The heme-degrading monooxygenase of Halalkalibacterium halodurans poses a problem of mixed chemistry. At this site, nonpolar side chains from helices and strands sit among lysines, arginines and glutamates, so a binder must cover greasy surface without stranding charges or backbone groups away from water. The binder here is an antibody Fv. All structures and verdicts on binding come from calculation, and none from experiment.

Target sequence: MVIVTNTSKITKGNGEKLIERFNKVGKVEFMEGFLGLEVLLTENTKDFDEVTVVTRWNTKDDFKNWTKSSAFRDAHSKREVPEYILENKISFYEVKVVRGPLTAAEAGNDSQAQAQ

Starting Fv: VH: EVQLLESGGGLVQPGGSLRLSCAASGFDFDFYAMSWVRQAPGKGLEWVSSIEAFLGWSYYADSVKGRFTISRDNSKNTLYLQMNSLRAEDTAVYYCARFINDKDSGLTGMDVWGQGTTVTVSS VL: QAVLTQPASLSASPGASASLTCTLRSGINVGGYYIYWYQQKPGSPPQYLLRYKSDSDKQQGSGVPSRFSGSKDASANAGILLISGLQSEDEADYYCMIRDINTWVFGGGTKLTVL

Co-folded model of the target and the binder:
């Protein structure tokens, strides 16, 4: 599982303008290996707003299939940077460990096996 | 090895159009922002346009806004610059450049450059 | 009122040091910026040398010798490229560059002559 993020530094008070662009379902939701999209607003920033777009994928190749698709190209054509964007960066993460919620019954069997 | 190869330059009259291409190889093109930088004969470097990888934002120098369009095709590992309404002052060598992709600096500077393609706008 | 100002030319002897300056305009402070440095020889594309923000936040370009280094002079509002142990192949044009919000700005360049 991989995570690809874009973190944007935004003029103070304008973070919602970027967030609003993600309120609708897009074509990415139908891509093979897509696991989800979250938009994060960083709390307690001083002089800027900070917004991170998070995407989750089964594999790096699944993400690359999206970025090579006509759907991606069409969604990103003629997309001039808004004036409220000050900085941005992309980050790629390989997910090494995942822990999900358990019921008491599931935890009982697992606790006996792992005793940690 | 990382390589950038520009093409599509040539001689064009004022008001004409050209499309530049930059073929990328040796790296995951889809993860990198890209830039066009030009250099007029005997002059310094001038940034023209940039396009980022993930959200796809495009950036333009004031001197080219409304006339030039940057785009990319990740399936072809290719960056483009569509140049319309060309003027004599657009005469330059046009370089394709790759942004550094690191978490500390963000989208601040370029590390790999192509050999350039020459555009001449003359009557 | 250029955003970045570089002297047009500089001369230095082989084996000496050259200090190339990149001065930011009034209204912006050098301390907040990554200063990028590029070398360009005649007939060739620019090559990335290094970037400098602080001693703890800097990067040398791939294959660039350690005799190339970056620093800042806060009192002059300037980035500095230091080239020590000058060699004849260091004769080139040198450009500084910053990101200014949503634009990328180069200095006018300095022609370094090694005599």

Binder residues are marked heavy or light and numbered sequentially along each chain; unmarked residues belong to the target. Each round mutates the template, the best design so far.

Round 1 makes heavy Y59M in CDR-H2, where the tyrosine rests against V81 and hydrogen-bonds to N88. The result is a slightly better predicted binder and becomes the template. Methionine keeps V81 and gives up the hydrogen bond, while heavy W57 gains contact with I85, light I101 with L86 and light R99 with E87. A flexible side chain may let these neighbours settle closer.

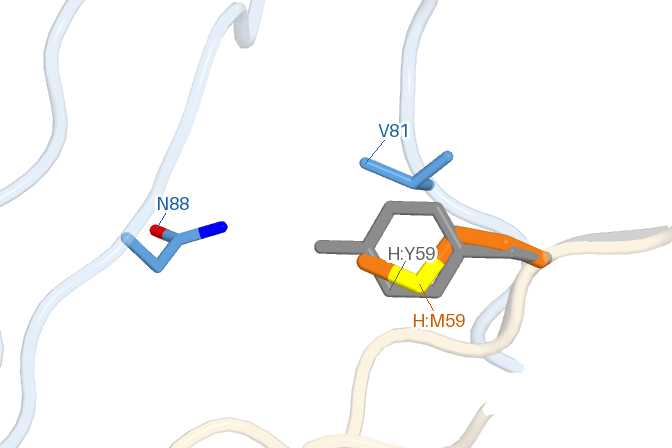
Heavy Y59M beside V81 and N88, with the old side chain gray, the new one orange and target residues blue. Only one of the repeated predictions is pictured each time, with dashes for its possible hydrogen bonds; the text goes by what most predictions agree on, which may be fewer bonds.

Round 2 tries light I101L in CDR-L3, where isoleucine lies against L86. The mutation is predicted to be tolerated, without gain, and the template stays. Leucine only grazes L86, which suggests that close packing here contributes little.

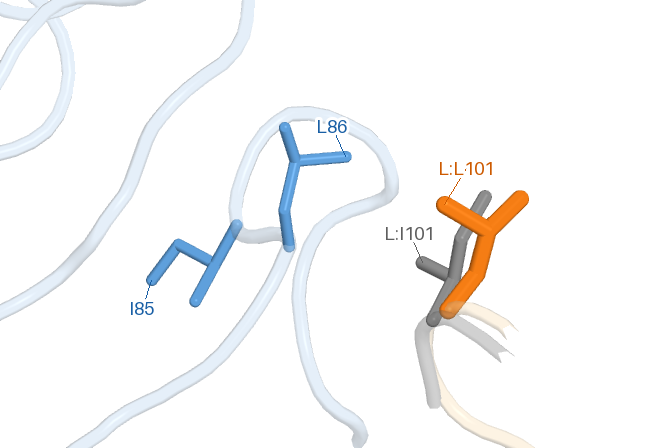
Light I101L with I85 and L86.

Round 3 pairs heavy E52D with heavy S58L in CDR-H2. The glutamate hydrogen-bonds to N88; the serine pairs its backbone with those of R79 and V81 and makes a further hydrogen bond to the R79 backbone. Predicted binding is about the same, and neither mutation is kept. Aspartate still reaches N88, and leucine trades the extra hydrogen bond for contact with K78, R79 and E80. The backbone pairing survives, which may explain the tolerance.

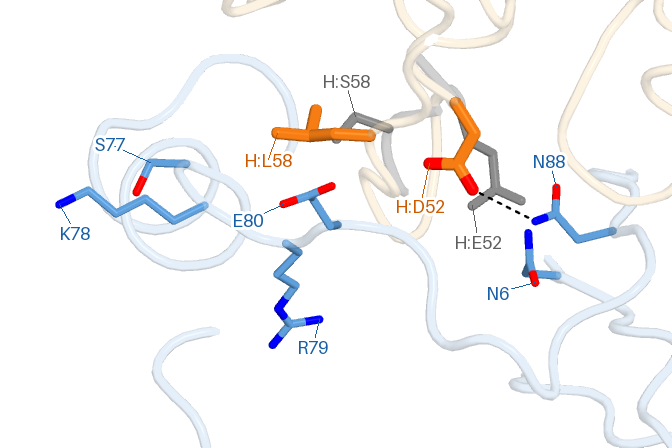
Heavy S58L and E52D near K78, R79, E80 and N88.

Round 4 combines heavy F31Y, F54Y, M59F and D102Y. Heavy F31 touches K60, F63 and F92, and heavy F54 nestles among V4, T5, N6, T55, F63 and I90. Heavy M59 meets V81, and heavy D102 brushes K89. The variant is predicted to bind more weakly and is dropped. Heavy Y54 actually adds hydrogen bonds to V4 and T55, while heavy Y102 finds no steady partner and heavy D28 loses its salt bridge to K60. Burying a hydroxyl may cost more than its bonds repay, but no single mutation can be blamed.

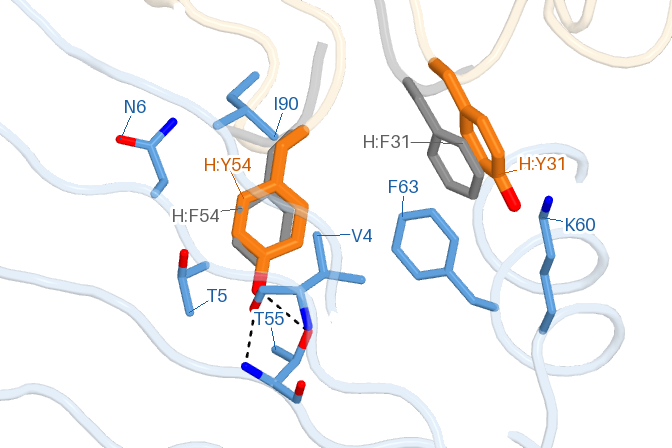
Heavy F54Y and F31Y with V4, T55, K60, F63 and I90.

Round 5 introduces heavy A53M, S58H and L107W with light R99Y. The alanine skims F72, H76 and I90, the serine pairs with R79 and V81, the leucine grazes N88, and the arginine leans on E87. Together the mutations are predicted to diminish binding, so the template is unchanged. Methionine reaches F63, I90 and F92, and histidine retains the backbone pairing, but tryptophan and tyrosine hardly engage the target. Removing a positive charge beside E87 is one possible cost.

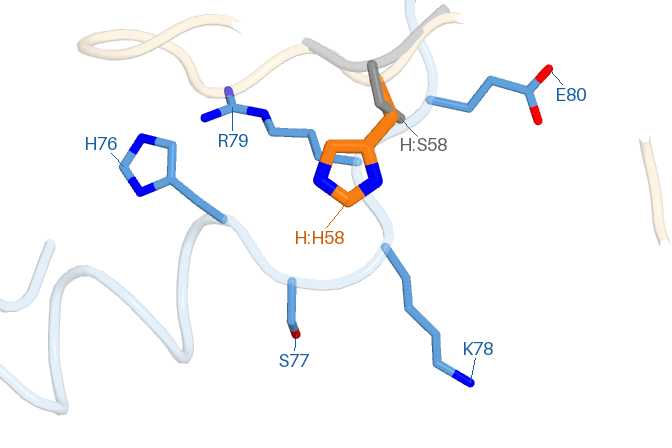
Heavy S58H alongside K78, R79 and E80.

Round 6 makes heavy D30L, F54L, G56N and N101Y. The aspartate hydrogen-bonds to T67 and forms a salt bridge with K68, and the phenylalanine occupies the pocket around V4 and I90. The glycine backbone bonds to H76, and the asparagine brushes I90. This is a poorer predicted binder and is set aside. Heavy L30 touches only K64, and heavy L54 retains only F63 and I90. Lost polar bonds and an underfilled pocket plausibly outweigh the new contacts of heavy N56 with F72 and H76.

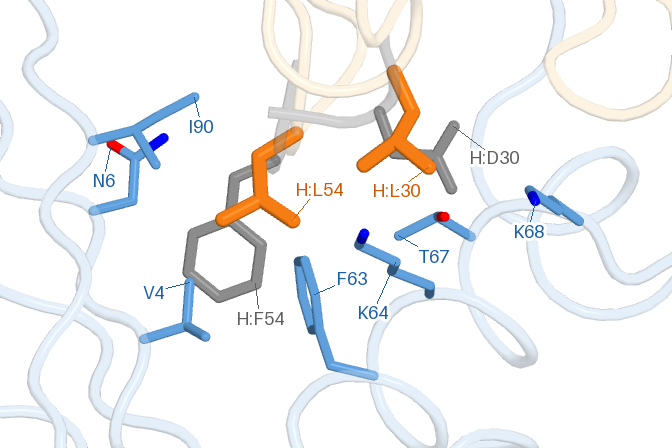
Heavy F54L and D30L with F63, K64, T67, K68 and I90.

Round 7 joins heavy E52H to heavy W57A. The glutamate bonds to N88, while the tryptophan spreads across R21, R79, V81, P82 and I85. By the model, this variant is far less likely to bind, and it is discarded. It cannot be placed reliably on the target, so its contacts are unknown. Removing the broad indole surface is a likely cause, although the histidine may contribute.

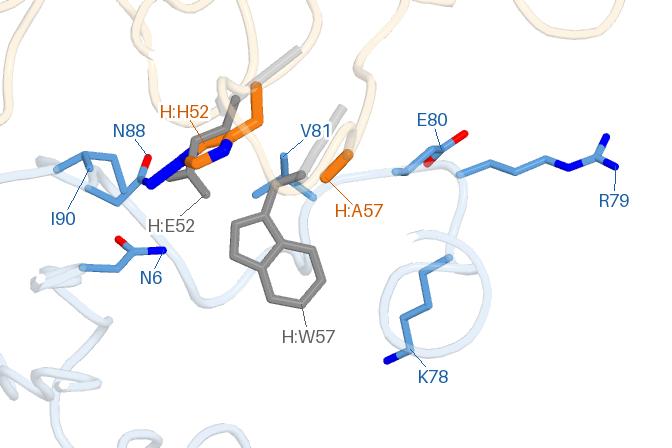
Heavy W57A and E52H with R79, V81 and N88.

Round 8 tests heavy K103Y in CDR-H3 with light I101T. The lysine bonds to K89 through its backbone, and the isoleucine touches L86. Predicted binding hardly moves, and the template stands. Both contacts persist and tyrosine adds F92, while the heavy D28 bridge to K60 and the light R99 contact with E87 disappear. Gains and losses may cancel.

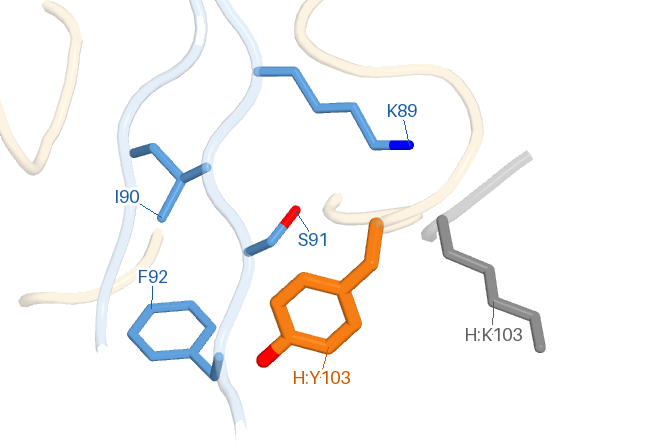
Heavy K103Y beside K89 and F92.

Round 9 brings heavy D30H, F31L, S58T and N101L. The aspartate holds T67 and K68, the phenylalanine meets K60, F63 and F92, the serine pairs with R79 and V81, and the asparagine skims I90. The set is predicted to be damaging and is not kept. Histidine preserves the T67 hydrogen bond but loses the K68 bridge, and heavy L31 touches only F92. Heavy D28 also loses its bridges to K60 and K64, so weaker charge pairing along this helix is a reasonable explanation.

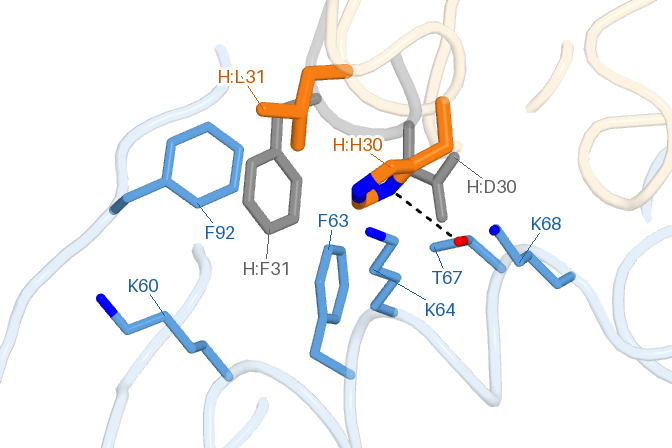
Heavy D30H and F31L with K60, K64, T67, K68 and F92.

Round 10 makes heavy G106S and light R99K. The glycine lies just within reach of K89, and the arginine rests on E87. The pair is predicted to boost binding, and both enter the template. Serine only brushes N88, and lysine makes glancing contact with L86 and E87. These contacts do not explain the gain.

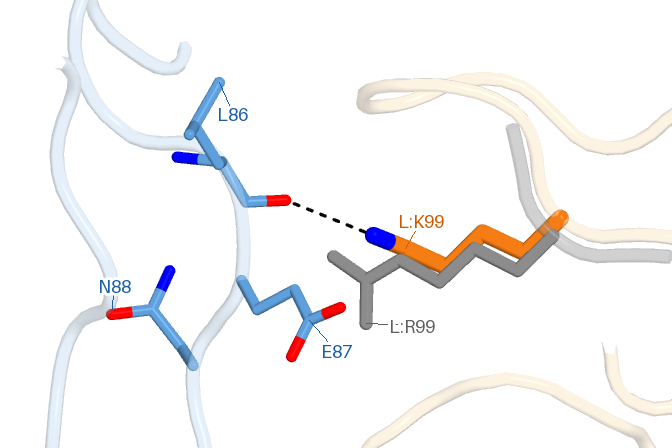
Light R99K near L86, E87 and N88.

Round 11 combines heavy F31V with light I101Y. In this template the phenylalanine touches K60, F63, K64 and F92, and the isoleucine touches L86. The variant is a poorer predicted binder and is left behind. Tyrosine keeps L86, but valine reaches only F92. Heavy D28 loses its K60 bridge and heavy E52 its N88 bond. The short, branched valine may support CDR-H1 less well, though its effect is not isolated.

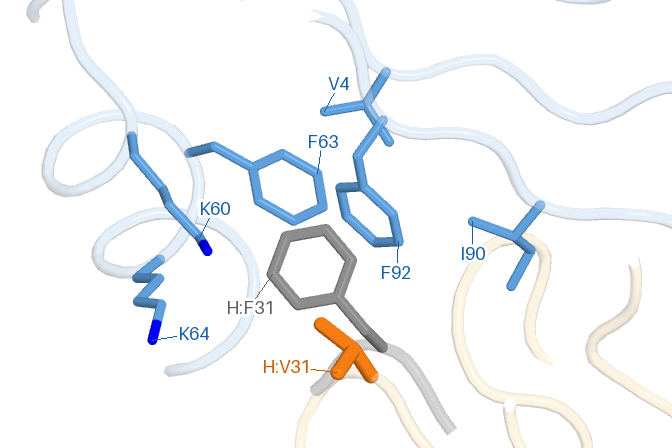
Heavy F31V among K60, F63, K64 and F92.

Round 12 makes heavy F31L, Y32R, G56L and M59Y, which restores the starting tyrosine. Heavy F31 again meets K60, F63, K64 and F92, while heavy Y32 has no steady partner. Heavy G56 grazes H76 and R79, and heavy M59 rests on V81. This variant is predicted to bind more tightly, and all four mutations pass into the template.

Heavy L56 now lies against F72 and H76, and heavy Y59 bonds to N88 as heavy E52 lets go. Heavy L31 keeps F63, while heavy R32 makes no lasting contact. CDR-H3 gains hydrogen bonds from heavy N101 to K89, heavy S105 to E87 and the heavy S106 backbone to N88. The added nonpolar cover and strand bonding probably help. Since heavy F31L also appears in the poorer variant of round 9, its own value remains open.

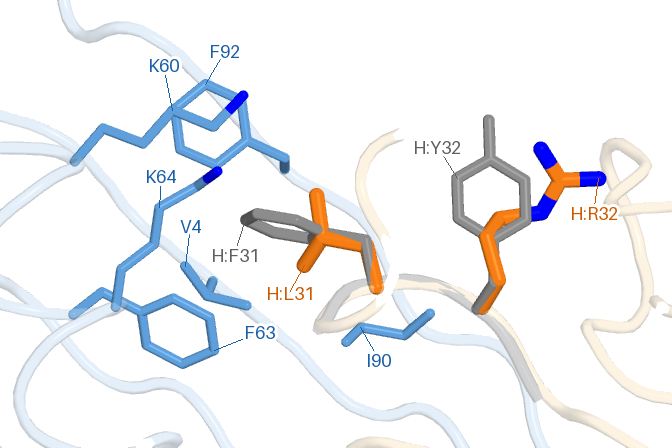
Heavy F31L and Y32R with K60, F63, K64 and F92.

Round 13 tries heavy D28E and W57Y. The aspartate bridges K60 and K64, and the tryptophan covers R21 and the loop from R79 to P82. The pair is predicted to diminish binding slightly and is not adopted. Glutamate keeps both bridges, while tyrosine hydrogen-bonds to R21 and retains R79, V81 and P82. The smaller ring may replace most of the indole's contribution, although heavy D30 also loses its K68 bridge.

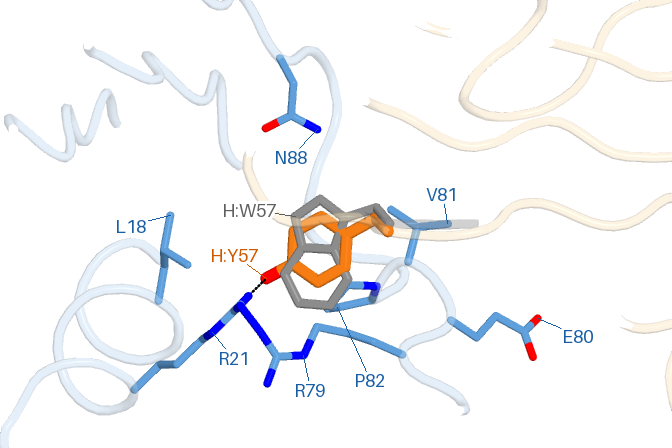
Heavy W57Y with R21, R79, V81 and P82.

Round 14 makes heavy D104A, at a CDR-H3 residue that only skims K89. The mutation is predicted to be tolerated but no better, and the template stays. Alanine is similarly peripheral, brushing E87 and K89, so this carboxylate appears to add little.

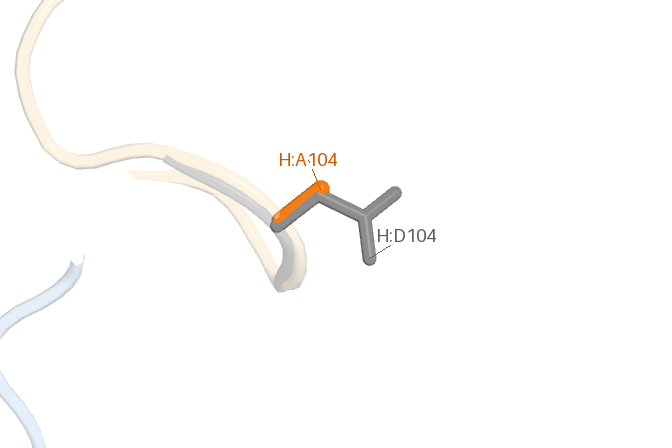
Heavy D104A, with no target residue close enough to be drawn.

Round 15 tests heavy L55Y, where leucine contacts F22 and H76. Predicted binding is essentially unchanged, and leucine is retained. Tyrosine keeps F22 and exchanges H76 for N6, while heavy W57 gains L18 and I85 but loses R21. The site seems to accommodate a ring by trading one contact for another.

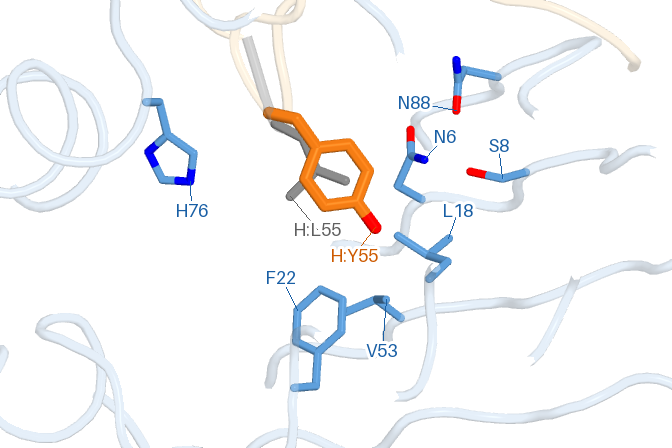
Heavy L55Y near N6, F22 and H76.

The best design is the template from round 12, a far better predicted binder than the start. It carries heavy F31L, Y32R, G56L and G106S with light R99K.

Final Fv: VH: EVQLLESGGGLVQPGGSLRLSCAASGFDFDLRAMSWVRQAPGKGLEWVSSIEAFLLWSYYADSVKGRFTISRDNSKNTLYLQMNSLRAEDTAVYYCARFINDKDSSLTGMDVWGQGTTVTVSS VL: QAVLTQPASLSASPGASASLTCTLRSGINVGGYYIYWYQQKPGSPPQYLLRYKSDSDKQQGSGVPSRFSGSKDASANAGILLISGLQSEDEADYYCMIKDINTWVFGGGTKLTVL

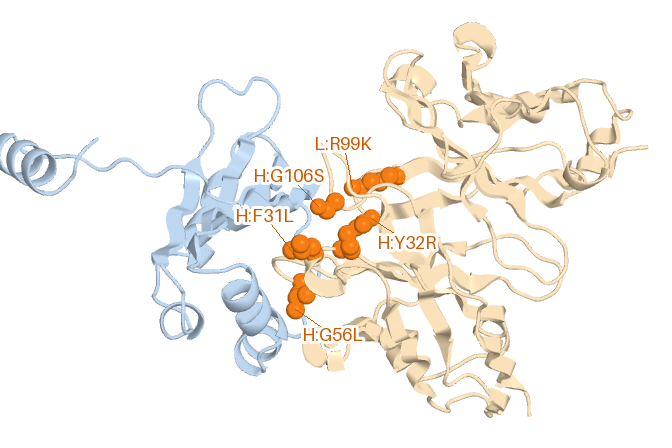
The final complex, with the target pale blue, the binder pale orange and side chains that differ from the start as orange spheres.

The predictions favor an interface centred on CDR-H2. They suggest a phenylalanine at heavy 54 for the pocket around V4 and I90, and a broad aromatic at heavy 57, preferably tryptophan, between R21 and the R79 to P82 loop. Leucine or tyrosine serves at heavy 55 against F22, and leucine at heavy 56 covers F72 and H76 in the best design. Heavy 58 keeps its backbone pairing with every side chain tried, and heavy 59 can cover V81 with methionine or tyrosine.

Around this core, the predictions favor acidic residues at heavy 28 and 30 facing K60, K64 and K68, with a nonpolar heavy 31 long enough to reach F63. The best design also places small polar CDR-H3 residues along the strand from E87 to I90, and light K99 in a salt bridge with E87. Changes to avoid are shrinking heavy 54 or 57, removing the charge at heavy 30, and adding several bulky groups at once. Each of these cautions comes from combined mutations, so the cost of any one substitution remains an inference.